Target, a WYL domain-containing protein from Clostridium: MNKEFVQAVHEKKLILLKFHSNEKGIITRTCVPFDFGPSKIYKDGQNRYHFYDLDSPSNNHNLSILPTQIINIEVLSKSFEPSDFVTWSKINWFLKRDWGKYS

Starting nanobody, numbered sequentially rather than by an antibody scheme: QVQLVESGGGLVQAGGSLRLSCGASGTTSPIPWMGWYRQASGKQRELVASIVLVDYIYYADSVKGRFTISRDNAKNTVYLQMNSLKPEDTAVYYCKASLPRPEGDLDYWGQGTQVTVSS

The predicted pose of the binder on its target:
Amino acid sequence: MNKEFVQAVHEKKLILLKFHSNEKGIITRTCVPFDFGPSKIYKDGQNRYHFYDLDSPSNNHNLSILPTQIINIEVLSKSFEPSDFVTWSKINWFLKRDWGKYS
Amino acid sequence: QVQLVESGGGLVQAGGSLRLSCGASGTTSPIPWMGWYRQASGKQRELVASIVLVDYIYYADSVKGRFTISRDNAKNTVYLQMNSLKPEDTAVYYCKASLPRPEGDLDYWGQGTQVTVSS
Repeated sequence: MNKEFVQAVHEKKLILLKFHSNEKGIITRTCVPFDFGPSKIYKDGQNRYHFYDLDSPSNNHNLSILPTQIINIEVLSKSFEPSDFVTWSKINWFLKRDWGKYS
Repeated sequence: QVQLVESGGGLVQAGGSLRLSCGASGTTSPIPWMGWYRQASGKQRELVASIVLVDYIYYADSVKGRFTISRDNAKNTVYLQMNSLKPEDTAVYYCKASLPRPEGDLDYWGQGTQVTVSS
């Protein structure tokens, strides 16, 4: 598992993600990193890194990519609060973390 | 159900200013992503400005330096201060809220408020 991703999840830091987009080639996005595991969208059982894409100008902010699509993850100094991001009540993380009541 | 209500639109002369407001109801949780779109007659709806989480802000190039987005999290309200208005800014302005979910975003739209900029 990517060390920078895990660090950013535990420290509640934003990240700068450089990756191979299937549609757009190599792009860079500022993201909230939030889990690593199977996707509820793709339903193929493959582990993906899950991000909330803060740079997306469209309706699709959920970004789930395969490990092979990651070029680089840079942990940023800017933090996020789980209370500002987690808007759902049933929380079931694959990657364990201490986010208080959002764990 | 989140409900969005825009206000503050109207008729204004070129060079003038307007302040749009969008209040969200139907939730007690902060809304992570809120933004403003606009749709001019005969054109596609375009993103004008957005604010995500506390202070991550985007502006379309056409409005940078003239428009300012801000929010009041206590009221779940987002504002768009529009200065130095041009006739090209004439459109229906829509508020949008987006709530992240593991299965994809839940999106909500307001009904829109007309902004008309006369030359």

All structures and binding effects here, however plausible, were computed rather than measured.

## Variant 1: Y56W

Y56W, when placed in the starting design, left predicted binding about where it was. In CDR2, the binder's tyrosine had rested against target T30, L54 and D55, with hydrogen bonds to T30 and D55. Tryptophan kept the bond to D55 and the packing on T30 and L54. It gave up the bond to T30 but reached target K78, apparently an even trade. The starting design remained the incumbent.

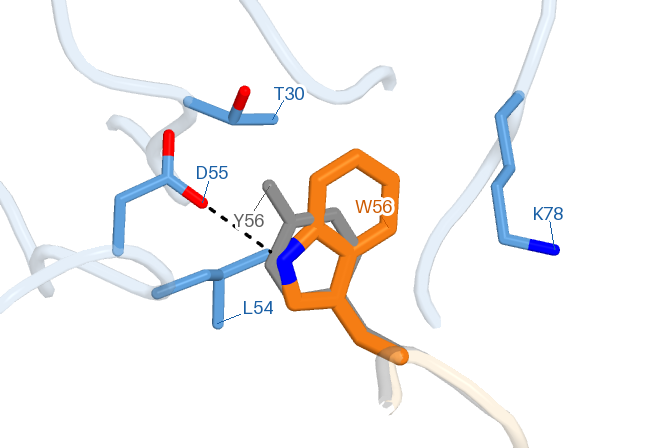
Y56W beside target T30, L54, D55 and K78, with the old side chain in gray, the new one in orange and target residues in blue. Each close-up shows one of several predicted models, with close polar atoms joined by dashes; the discussion ignores those that don't recur across predictions.

## Variant 2: Y56I

With Y56I made in this binder, predicted binding went down. Isoleucine held on to target L54 alone, losing tyrosine's packing and hydrogen bonds with target T30 and D55. A short, branched hydrocarbon probably offered too little to a patch that mixed polar and nonpolar groups. The mutation was dropped.

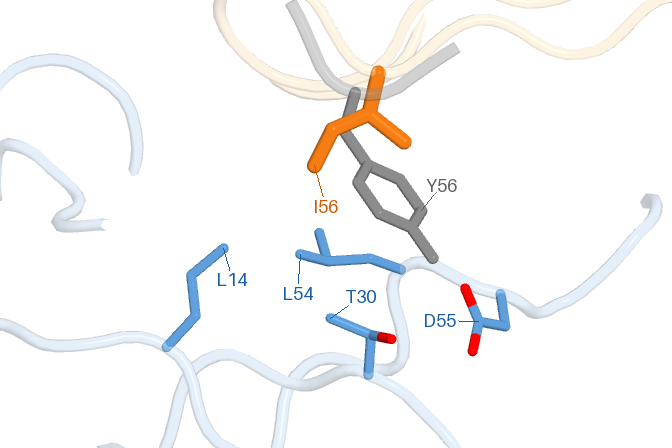
Y56I with target L14, T30, L54 and D55.

## Variant 3: V52T and L53V

The call for V52T with L53V was that predicted binding was up. Both CDR2 residues kept familiar partners: binder T52 lay against target L54 as valine had, while the smaller V53 stayed on target D84 and F85 but let go of L54. Nearby, binder V54 gained packing on target L54 and F85, and binder Y58 met target P57.

The gain came despite losing the salt bridge from binder D55 to target K78, the hydrogen bond from binder Y56 to target D55, and the contact of binder P100 with target F85. The loop may have settled more snugly on the hydrophobic surface, though neither mutation could be credited alone. The double mutant became the incumbent.

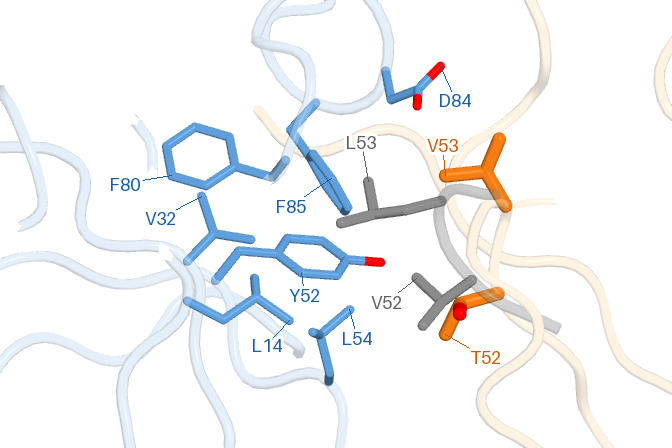
V52T and L53V with target L14, V32, Y52, L54, F80, D84 and F85.

## Variant 4: R101Q

Engineered into the incumbent, R101Q loosened modelled binding. In CDR3, the binder's arginine had lain against target W88 while its backbone bonded to target N62. Glutamine kept that bond and added one to target T87, but left W88. Binder G104 gained a backbone bond to N62, and binder P102 lost contact with target K40. Arginine's long chain and flat, charged tip suit an aromatic neighbor, and the new hydrogen bonds seemingly did not make up for that packing. R101 stayed.

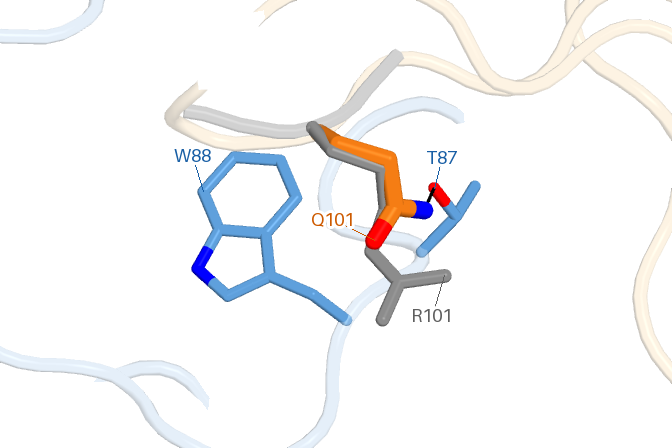
R101Q with target T87 and W88.

## Variant 5: P100T

P100T, when placed in the incumbent, shifted predicted binding favorably. The CDR3 proline had touched target Y52 and T87, with a backbone hydrogen bond to T87. Threonine retained that bond and the Y52 contact, packed against target F34 and W88, and hydrogen-bonded to the backbone of target F85. Binder D105 also gained packing on target N60 and H61.

Threonine offers a methyl group to aromatic rings and a hydroxyl to exposed backbone, a combination that proline lacks and that likely suited this pocket. P100T was carried forward.

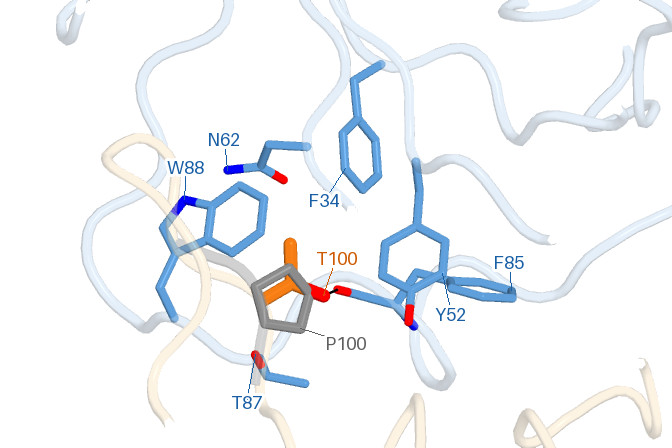
P100T with target F34, Y52, N62, F85, T87 and W88.

## Variant 6: P30F

When P30F was made in this binder, predicted binding fell steeply. The CDR1 proline had only grazed target S83, D84 and T87, and phenylalanine likewise just brushed D84 and T87. The contacts did not explain so large a loss. Proline's rigid backbone may have helped to shape CDR1, or the bulky ring may have been hard to accommodate. The incumbent kept P30.

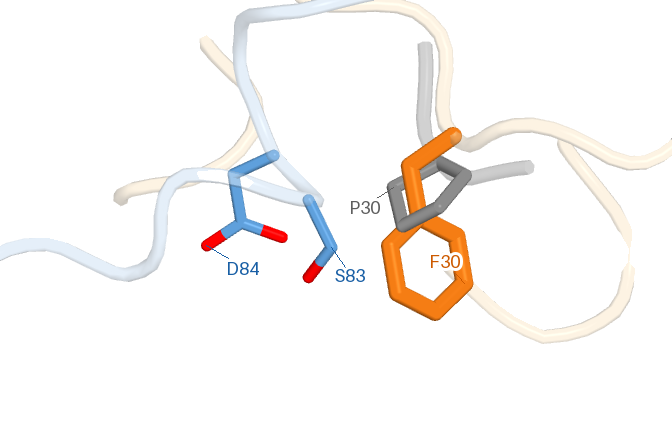
P30F with target S83 and D84.

## Variant 7: D105E

For D105E, the computed call was that binding was up. The CDR3 aspartate had already packed and hydrogen-bonded with target N60 and H61. Glutamate kept these partners, but its side chain now bonded to the backbone of N60 as well as to the backbone and side chain of H61. Binder E103 gained packing and a hydrogen bond with target S39 and a bond to the backbone of target K40, while binder R101 lost its backbone bond to target N62.

The extra methylene plausibly let the carboxylate hold one target loop while CDR3 moved toward another. D105E joined the incumbent.

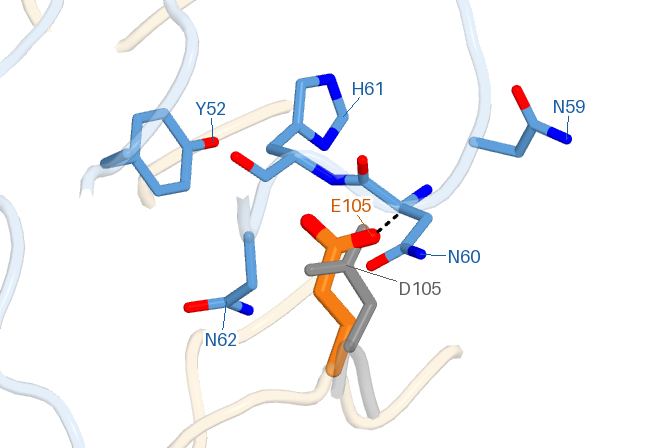
D105E with target Y52, N59, N60, H61 and N62.

## Variant 8: V53K

Introduced into the incumbent, V53K greatly loosened predicted binding. Valine had sat against target D84 and F85. Lysine formed a salt bridge with D84 but abandoned F85. Binder V54 picked up a backbone bond to target K78, yet framework L47 of the binder came away from target P57 and S58, and binder S50 lost its bond to the P57 backbone. The charge pair appeared a poor exchange for compact nonpolar packing, and may have pulled the binder out of position. V53 was retained.

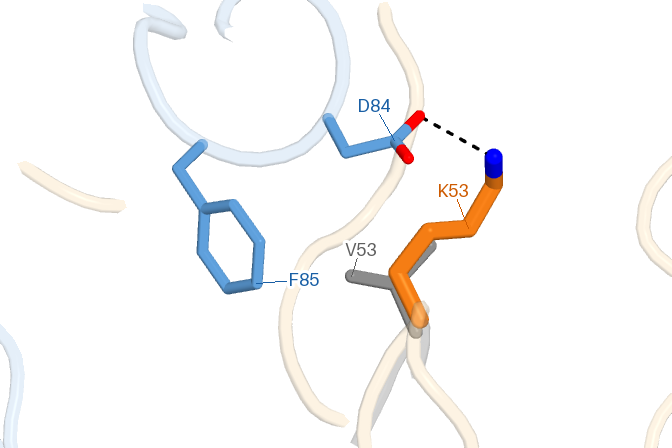
V53K with target D84 and F85.

## Variant 9: E105A

E105A, placed in the incumbent, shifted modelled binding unfavorably. Alanine lost all of glutamate's packing and hydrogen bonds with target N60 and H61, and merely skimmed target N62. Binder R101 and P102 gained backbone bonds to N62, but binder L47 and S50 again lost their hold on the target's P57–S58 stretch. A methyl group was probably too small and too nonpolar to engage this loop. The variant was set aside.

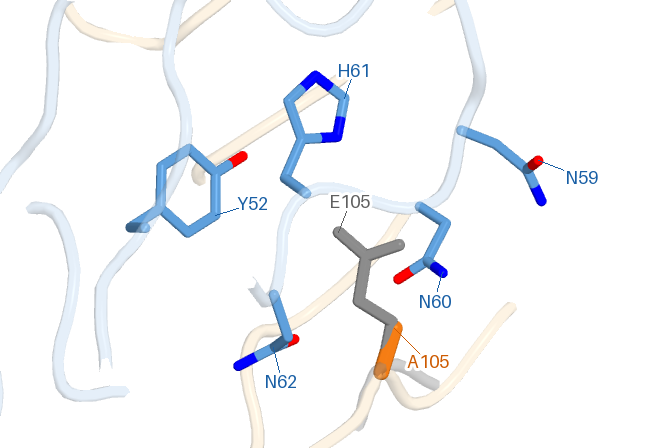
E105A with target Y52, N59, N60, H61 and N62.

## Variant 10: Y56L

Making Y56L in this binder sent predicted binding down. In the incumbent, tyrosine packed against target T30 and L54, and leucine did the same, so the contacts did not account for the drop. Together with Y56I, the result suggested that a purely aliphatic side chain was a poor match here. Y56 stayed.

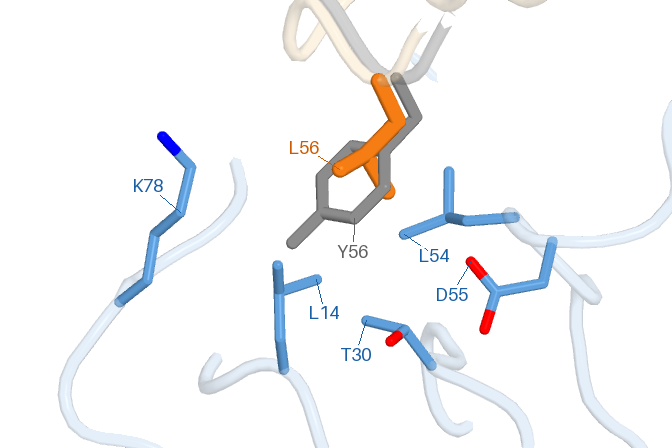
Y56L with target L14, T30, L54, D55 and K78.

## Variant 11: P32D and T100Q

The call for P32D with T100Q was that predicted binding was far down. Binder P32 in CDR1 had lain against target Y52, F85 and T87, and binder T100 had occupied the adjoining aromatic pocket. The variant could not be placed on the target with confidence, so its new contacts were unknown. A charge and a longer polar side chain may have been hard to bury among those rings, but the blame could not be divided. Neither mutation was kept.

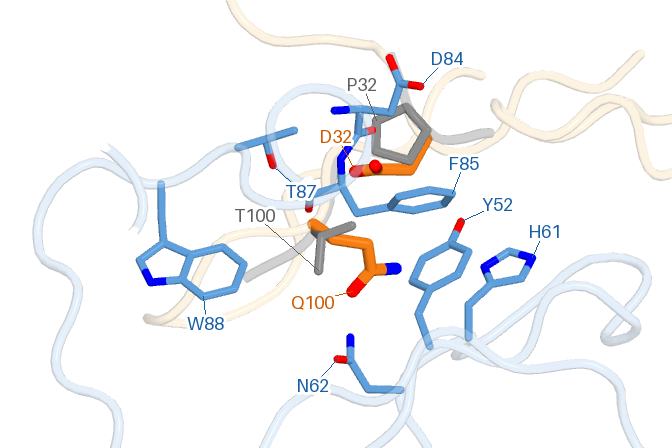
P32D and T100Q laid onto the incumbent's pose, with target Y52, H61, N62, D84, F85, T87 and W88.

## Variant 12: Y56K

Engineered into the incumbent, Y56K roughly preserved predicted binding. Lysine gave up tyrosine's packing on target T30 and L54 and formed a salt bridge with target D55 instead. That pairing may have repaid the lost packing. Tyrosine, tryptophan and lysine all combine reach with a polar group, which perhaps distinguished them from leucine and isoleucine. With no clear gain, the incumbent was unchanged.

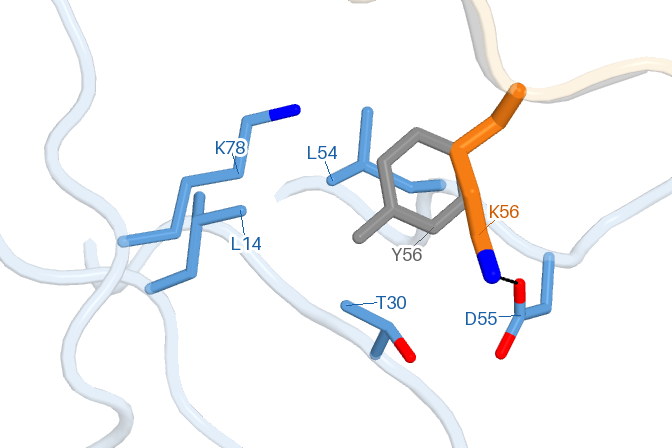
Y56K with target L14, T30, L54, D55 and K78.

## Variant 13: G104N

G104N, when placed in the incumbent, left computed binding essentially where it was. The CDR3 glycine had bonded to target N62 through its backbone, and asparagine made the same bond without adding a contact. Because the interaction ran through the main chain, the side chain seemed to matter little. G104 remained.

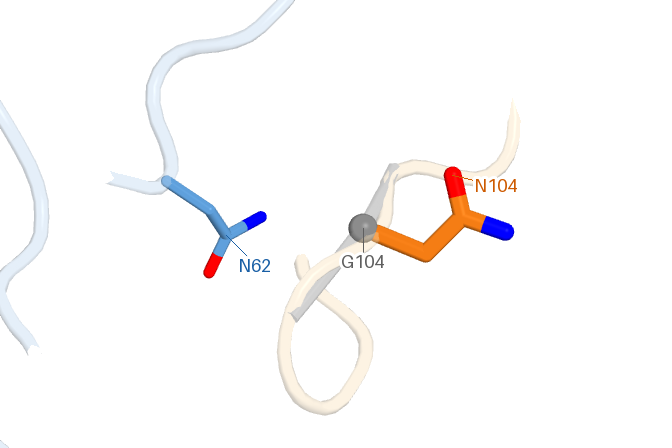
G104N with target N62.

## Variant 14: Y56L and T100I

With Y56L and T100I made together, predicted binding dropped sharply. Leucine again matched tyrosine's contacts with target T30 and L54. Isoleucine kept threonine's packing on target F34 and Y52 and its backbone bond to T87, but exchanged W88 for N62 and had no hydroxyl to bond to the F85 backbone.

Binder R101 gained packing on target T87, and binder E105 a bond to the target N62 backbone. Meanwhile binder P32 left T87, binder L47 left target S58, and binder S50 lost its bond to target P57. Y56L alone had cost less, which suggested that T100I added to the damage, although it was never tried by itself. The pair was discarded.

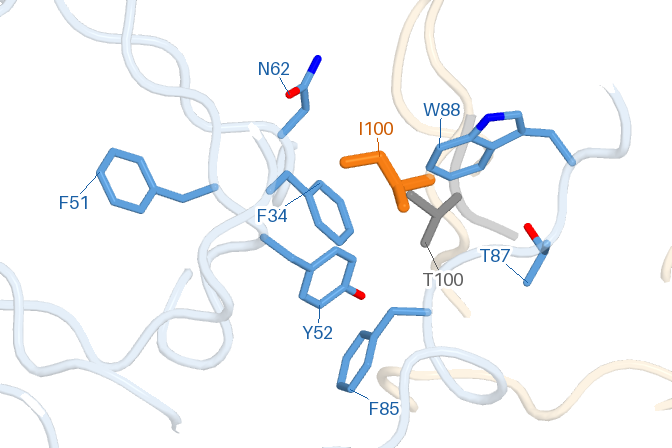
T100I with target F34, F51, Y52, N62, F85, T87 and W88.

## Variant 15: G104A

For G104A, the call was that predicted binding was flat. Alanine kept glycine's backbone bond to target N62. The bonds from binder T100 to the target F85 backbone and from binder E105 to the target N60 backbone disappeared without evident cost, a caution against resting any explanation on a single hydrogen bond. The incumbent kept its glycine.

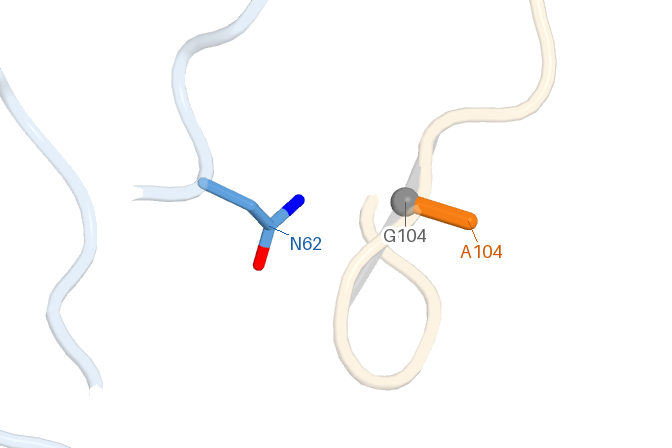
G104A with target N62.

## Variant 16: V54L

Built into the incumbent, V54L tightened modelled binding. The binder's CDR2 valine had packed against target L54 and F85. Leucine kept both and extended to target L14, while binder E105 lost its bond to the target H61 backbone. The longer nonpolar side chain probably covered this hydrophobic patch more completely. V54L was carried forward.

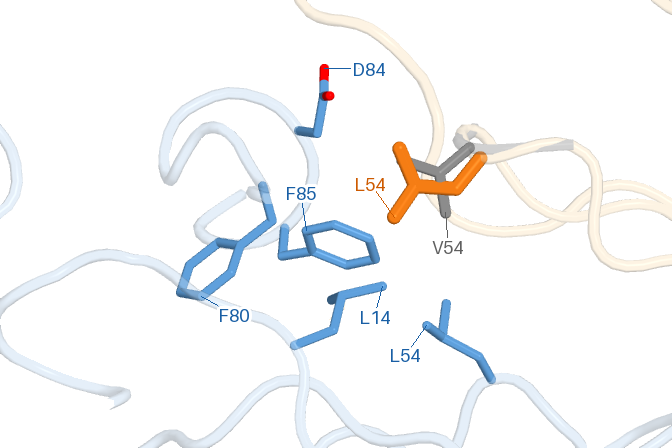
Binder V54L with target L14, L54, F80, D84 and F85.

## Variant 17: K96S and E105N

K96S and E105N, when placed together in the incumbent, left predicted binding about the same. Binder K96 had only brushed target N59, and serine made no lasting contact. Asparagine replaced glutamate's hydrogen bonds to target N60 and H61 with glancing contacts along N59 to H61, and binder G104 lost its bond to target N62.

In return, binder W33 packed against target N59 and binder D107 hydrogen-bonded to it. Those gains may have offset the losses, though the two mutations' effects could not be separated. Neither was adopted.

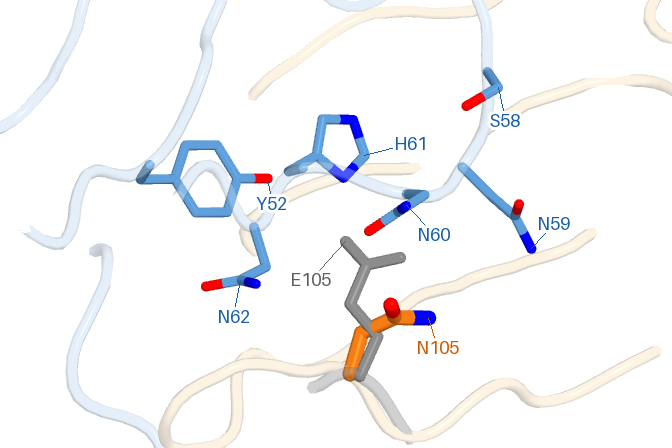
E105N with target Y52, S58, N59, N60, H61 and N62.

## The resulting design

The best design overall carried V52T, L53V, V54L, P100T and D105E. It was predicted to bind far better than the starting nanobody, and its interface was modelled with confidence.

Final sequence: QVQLVESGGGLVQAGGSLRLSCGASGTTSPIPWMGWYRQASGKQRELVASITVLDYIYYADSVKGRFTISRDNAKNTVYLQMNSLKPEDTAVYYCKASLTRPEGELDYWGQGTQVTVSS

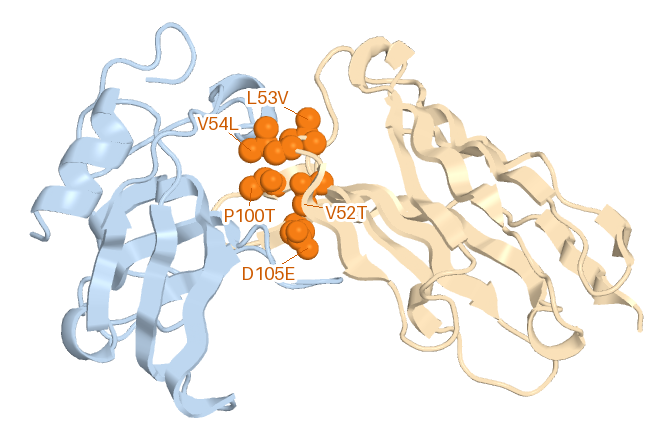
The whole final complex, with the target in pale blue, the binder in pale orange and the side chains that differ from the start as orange spheres.

## What the predictions favored

In CDR2, the predictions favored well-sized nonpolar side chains over target L14, L54 and F85: valine at binder position 53, introduced together with threonine at 52, and leucine at 54. Position 56 accepted tyrosine, tryptophan or lysine. Binder W33, L47, S50 and Y58 held the target loop around P57, although none was varied directly.

In CDR3, they favored a small, hydroxyl-bearing threonine at 100 among target F34, Y52 and W88, arginine at 101 against W88, and glutamate at 105 reaching target N60 and H61. Asparagine at 105 held level in the company of K96S. Binder E103 engaged target S39 and K40, while position 104 worked through its backbone and tolerated glycine, alanine or asparagine.

The changes to avoid were lysine at binder position 53 despite its salt bridge, leucine or isoleucine at 56, glutamine at 101, alanine at 105 and phenylalanine in place of P30. Variants carrying P32D, T100Q or T100I also fared very poorly, though these appeared only in double mutants. Overall, the predictions favored keeping the CDR1 prolines, fitting side chains closely to the target's aromatic and aliphatic surface, and offering polar groups to the loops around it.